# Pairing a Minibinder with an Anti-Sigma-Factor Antagonist

How can a small protein cover an exposed strand and its neighboring helix, where backbone hydrogen-bonding groups, greasy side chains and charges all sit together? That is the problem a Geodermatophilus anti-sigma-factor antagonist poses for a 63-residue minibinder.

Target sequence: MPVLSWDAAGPRHGGPQSFQVRIDLVGCRVDLAGHLDRRTVHLLHDAISTLLLTDGDTWVVDASHVTACDPAGIRGLGTAYRRALRHDRRLGLTGAPPFLHQELIRLRLDHHLLDGDRAATVPDPLSV

Starting binder: QIVWRNPDVFIEIRAPPSERDAAFRLARKFFSRVLEGRSEEERRRLVLHASIDPDGILTIRIQ

All structures and binding outcomes here are computed estimates, and none has been measured. Each step mutates the baseline, meaning the best design so far. Residues belong to the binder unless marked as the target's.

## The first strand and its surroundings

Q: A15, on the first strand, grazes target L25 and V26. True or false: A15→V changes predicted binding very little.

A: False; it deteriorates, and no reliable bound structure emerges. Branched valine may crowd this spot.

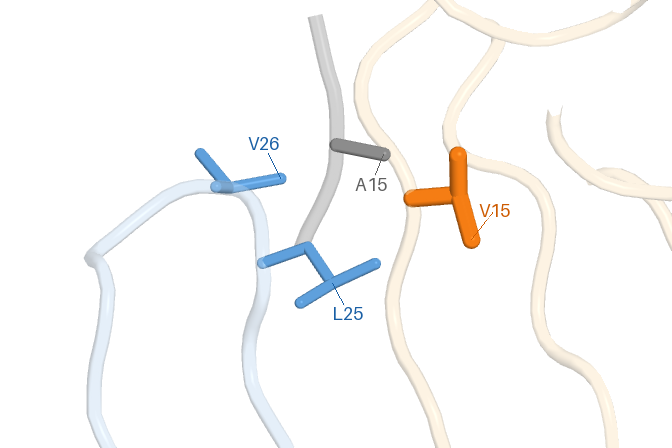
A15→V near target L25 and V26, with the old side chain gray, the new one orange and target residues blue. Only one of the repeated predictions is pictured each time, with dashes for its possible hydrogen bonds; the description keeps to bonds found in a majority of the models.

Q: R14 pairs its backbone with target I23 and L25 and forms a salt bridge with target D24, though it lies near the positive target R22. Is the R14→Q version predicted to bind better?

A: No, far worse, and it cannot be placed with confidence. Glutamine can make the same backbone bonds, so the lost salt bridge is the likely cause.

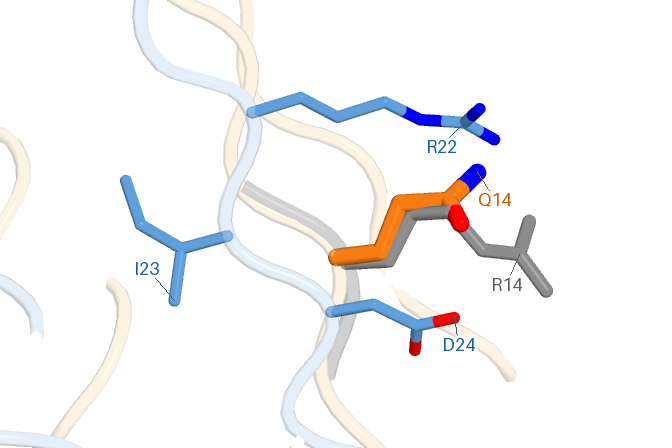
R14→Q laid onto the baseline's pose, beside target R22, I23 and D24.

Q: Loop residue E19 brushes target L25, L53 and T54. What would you anticipate from E19→Q?

A: A predicted improvement, so Q19 enters the baseline. The binder shifts, and Q19 rests against target L53 and hydrogen-bonds to its backbone. A neutral amide that can donate hydrogen bonds probably suits this leucine-rich patch better than a charge.

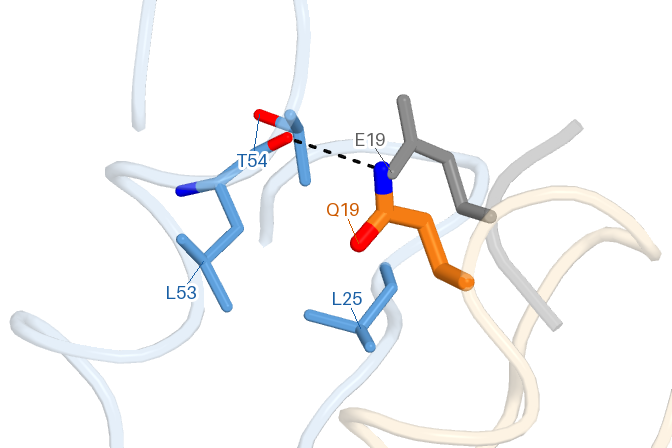
E19→Q with target L25, L53 and T54.

Q: E41, on the second helix, has no lasting target contact. Does E41→A weaken or strengthen the modelled association?

A: Neither, and E41 stays. The pose moves and F10 meets target Q17, but A41 remains outside the interface, which likely explains the tie.

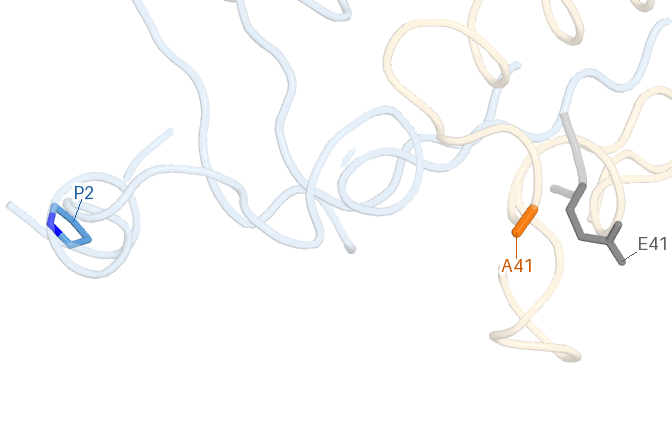
E41→A with target P2.

Q: In the current baseline, A15 lies against target L25. Is it true that A15→G leaves predicted binding unaffected?

A: No, it drops sharply, with no dependable pose. Glycine removes the methyl contact and may loosen the strand, while valine adds bulk; alanine seems to sit between these extremes.

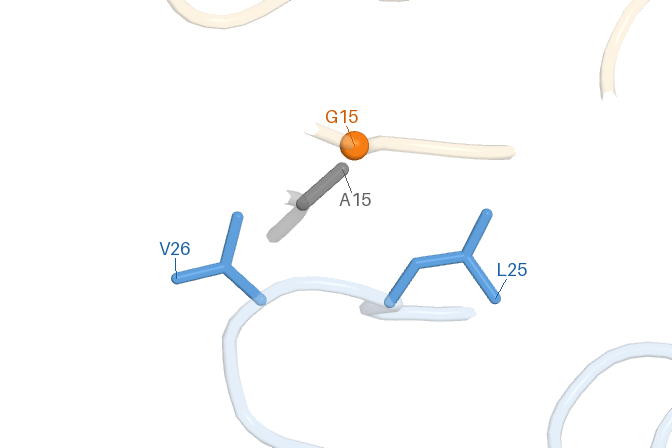
A15→G near target L25 and V26.

## Around the loop and first helix

Q: Loop residue P16 touches target L25 and V26. On the first helix, F30 contacts target V21, I23, L43 and D46, while E36 has no steady partner. Which way, if any, do P16→R, F30→Y and E36→R together move predicted binding?

A: Upward, and all three are kept. R16 leans on target V26 and hydrogen-bonds to its backbone, Y30 bonds to the backbone of target L43 and A47, and R36 stays free. In the shifted pose, Q19 switches from target L53 to L25. The new hydrogen bonds may help, but no single mutation can be credited.

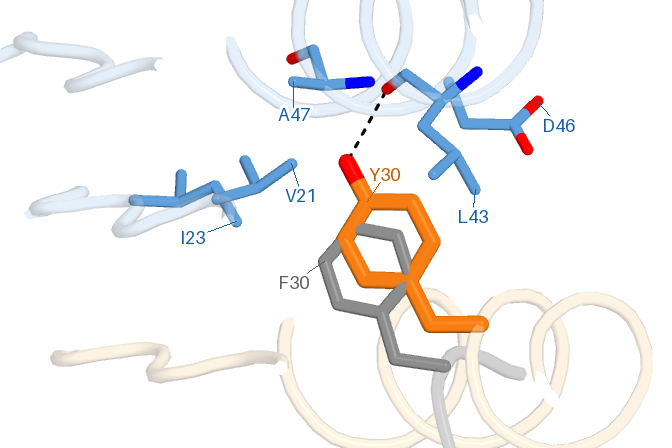
F30→Y among target V21, I23, L43, D46 and A47.

Q: R16 holds target V26, and R36 has no regular contact. True or false: R16→H with R36→Q changes predicted binding very little.

A: False; it deteriorates, so both arginines stay. The pose shifts, H16 only skims target V26, and Q36 remains unengaged. Histidine may be too short to keep the hydrogen bond, though the mutations are not tested separately.

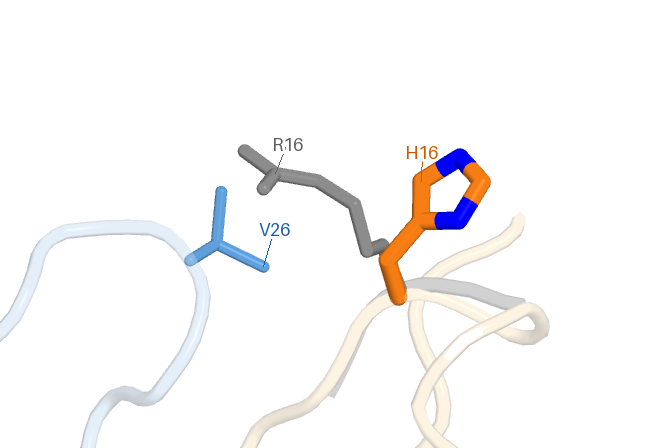
R16→H beside target V26.

Q: With its neighbor now arginine, A15 lightly touches target L25 and V26. Is an A15→V version of this baseline predicted to bind better?

A: No, much worse, again without a credible pose. The apparent need for alanine persists in the new surroundings.

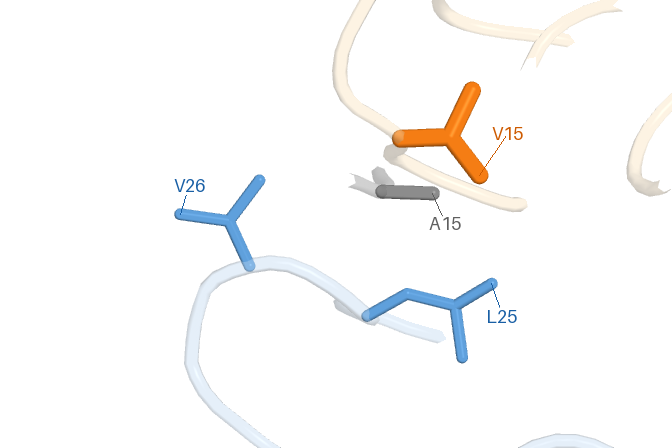
A15→V in the updated baseline, near target L25 and V26.

Q: V3, in a loop, has no steady contact, strand residue I13 touches target I23, and helix residue L26 nestles among target I23, D46, A47 and T50. What would you anticipate from V3→R, I13→F and L26→Y?

A: A large predicted decline, so none is kept. R3 finds no partner, F13 adds target T50, and Y26 moves to target S49, T50 and L53. Two added rings may overfill the space around target I23 and displace the binder, but the blame cannot be divided.

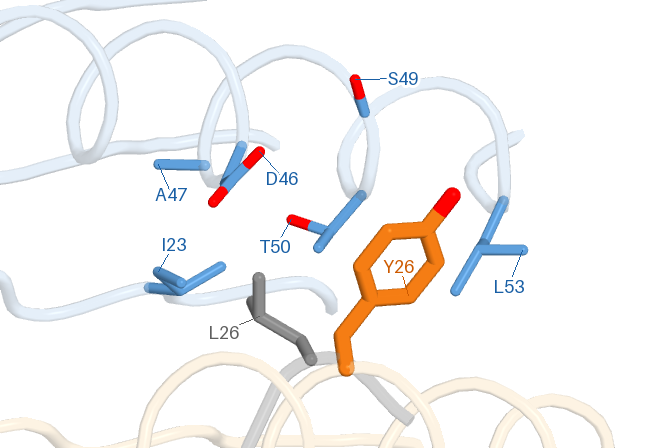
L26→Y with target I23, D46, A47, S49, T50 and L53.

Q: A22, on the first helix, scarcely reaches target T50 and L53. Does A22→L weaken or strengthen the modelled association?

A: It strengthens it, and L22 joins the baseline. Leucine settles against target L53, probably burying greasy surface that alanine leaves open.

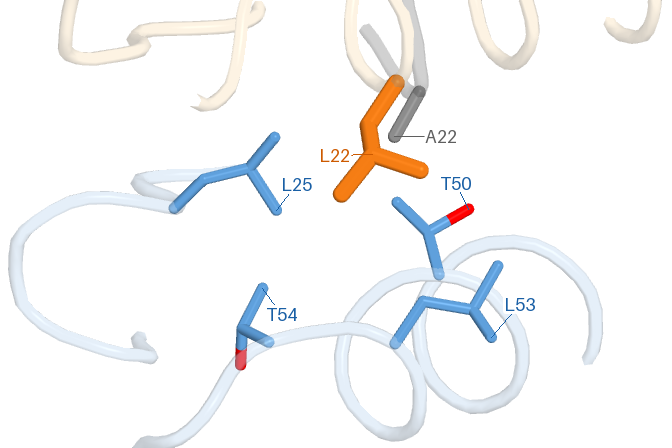
A22→L near target L25, T50, L53 and T54.

## Along the strand and helix faces

Q: Strand residue V9 hydrogen-bonds through its backbone to target Q20, and helix residue K29 touches target D46. Is it true that V9→I with K29→R leaves predicted binding unaffected?

A: Yes, essentially, and the baseline stands. The pose shifts: R29 forms a salt bridge with target D46, while I9 loses its bond and just grazes target F19. Gain and loss may cancel.

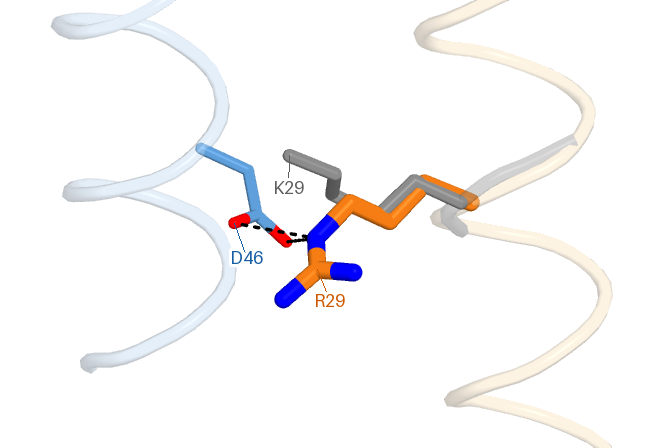
K29→R beside target D46.

Q: F10 pairs its backbone with target V21. Y30 contacts target I23, L43 and D46 and hydrogen-bonds to the backbone of that L43. Which way, if any, do F10→Q and Y30→L move predicted binding?

A: Upward, and both are carried forward. Q10 pairs with target F19 and V21 and hydrogen-bonds to target Q20, while L30 retains only target D46. As the binder resettles, D8 pairs with target F19, V9 meets target L43, and P7 meets target R39. Longer strand pairing plausibly explains the gain, although either mutation could enable it.

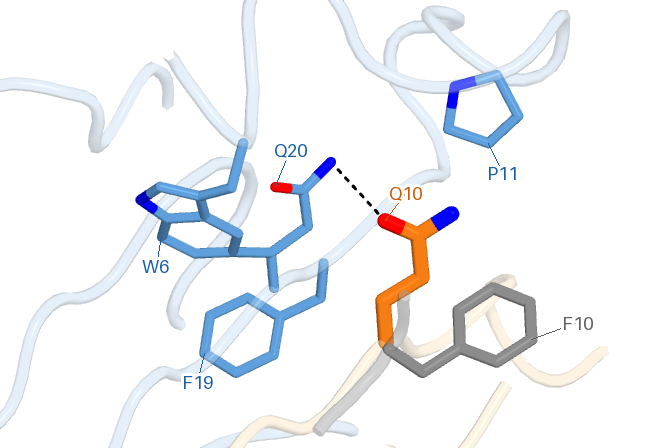
F10→Q with target W6, P11, F19 and Q20.

Q: L30 rests on target D46. True or false: L30→A changes predicted binding very little.

A: True, and L30 stays. A30 faintly touches target L43, which I11 now contacts in place of V9. The leucine apparently contributes little.

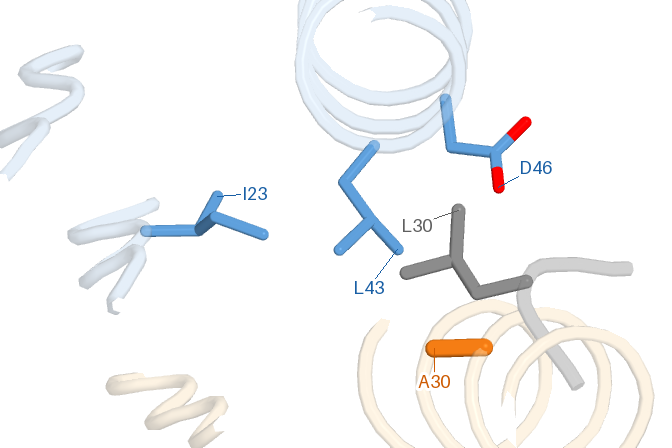
L30→A near target I23, L43 and D46.

Q: L22 sits against target T50 and L53. Is the L22→F version predicted to bind better?

A: No, far worse. F22 keeps both partners, but the pose shifts, and P7, D8 and V9 lose the contacts they recently gained. Alanine seems too small here, and a rigid ring too bulky.

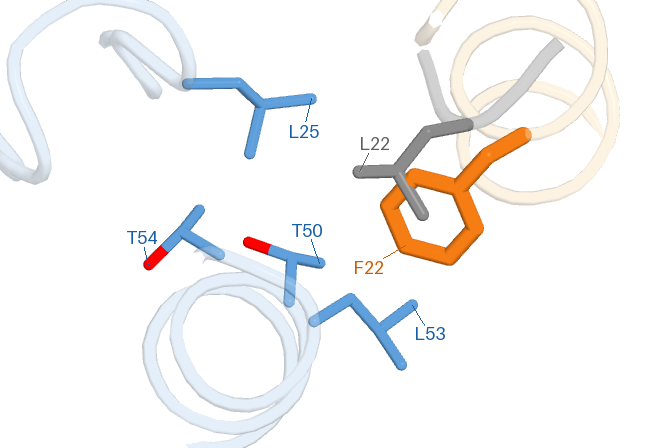
L22→F near target L25, T50, L53 and T54.

Q: E12 pairs its backbone with target V21 and I23 and forms a salt bridge with target R22. Q19 hydrogen-bonds to the backbone of target L25. What would you anticipate from E12→Y with Q19→Y?

A: A predicted decline, so neither is kept. Y12 preserves the pairing but loses the salt bridge. Y19 touches target L25 and T54 and bonds to the backbone of target D55 instead. Either lost polar interaction could be responsible.

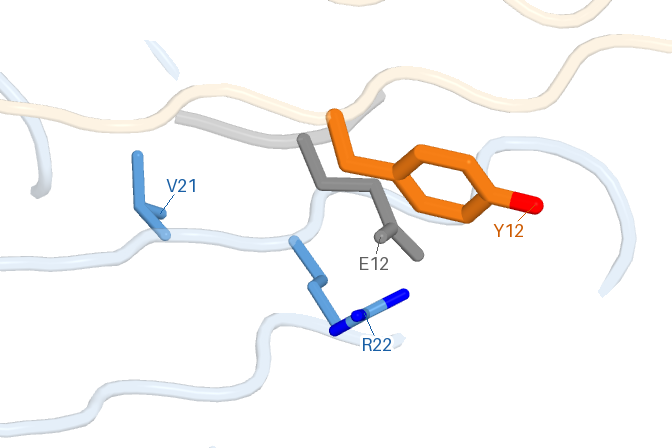
E12→Y with target V21 and R22.

Q: Strand residue D8 pairs with target Q17 and F19, and helix residue R25 brushes target L53. Does D8→N with R25→A weaken or strengthen the modelled association?

A: Neither, and the baseline holds. N8 keeps the pairing with target F19 and trades target Q17 for contact with S18. A25 has no steady partner, and K29 loses its salt bridge to target D46. These contacts may be individually modest.

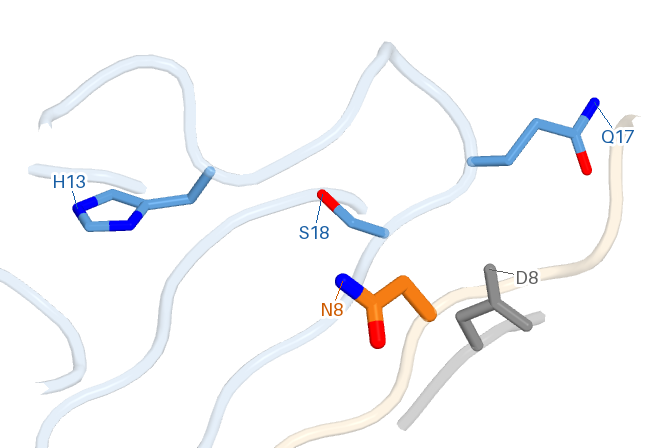
D8→N near target H13, Q17 and S18.

## The whole interface

The best design carries F10→Q, P16→R, E19→Q, A22→L, F30→L and E36→R. It has a confidently modelled interface and is predicted to bind far better than the start.

Final binder: QIVWRNPDVQIEIRARPSQRDLAFRLARKLFSRVLRGRSEEERRRLVLHASIDPDGILTIRIQ

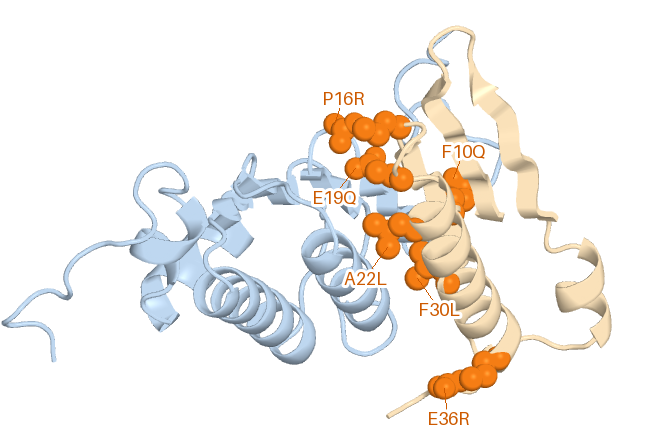
The final complex, with the target pale blue, the binder pale orange and side chains that differ from the start as orange spheres.

The predictions favor a binder strand, from D8 to R14, paired with the target backbone from Q17 to L25. Along it, the best design sets polar Q10 against target Q20, acidic E12 against target R22 and basic R14 against target D24, with R14 the best supported. Position 15 favors alanine, and R16 and neutral Q19 hydrogen-bond to the backbone of target V26 and L25.

On the helical side, the models favor medium-sized aliphatic side chains: L22 against target T50 and L53, and I13 and L26 around target I23. Basic K29 and R33 face target D46, while position 30 tolerates alanine.

The predictions argue against removing the charge at 14, placing glycine or valine at 15, or putting phenylalanine at 22. Paired aromatic substitutions at 13 and 26, or at 12 and 19, also look unfavorable, though their individual effects remain unresolved.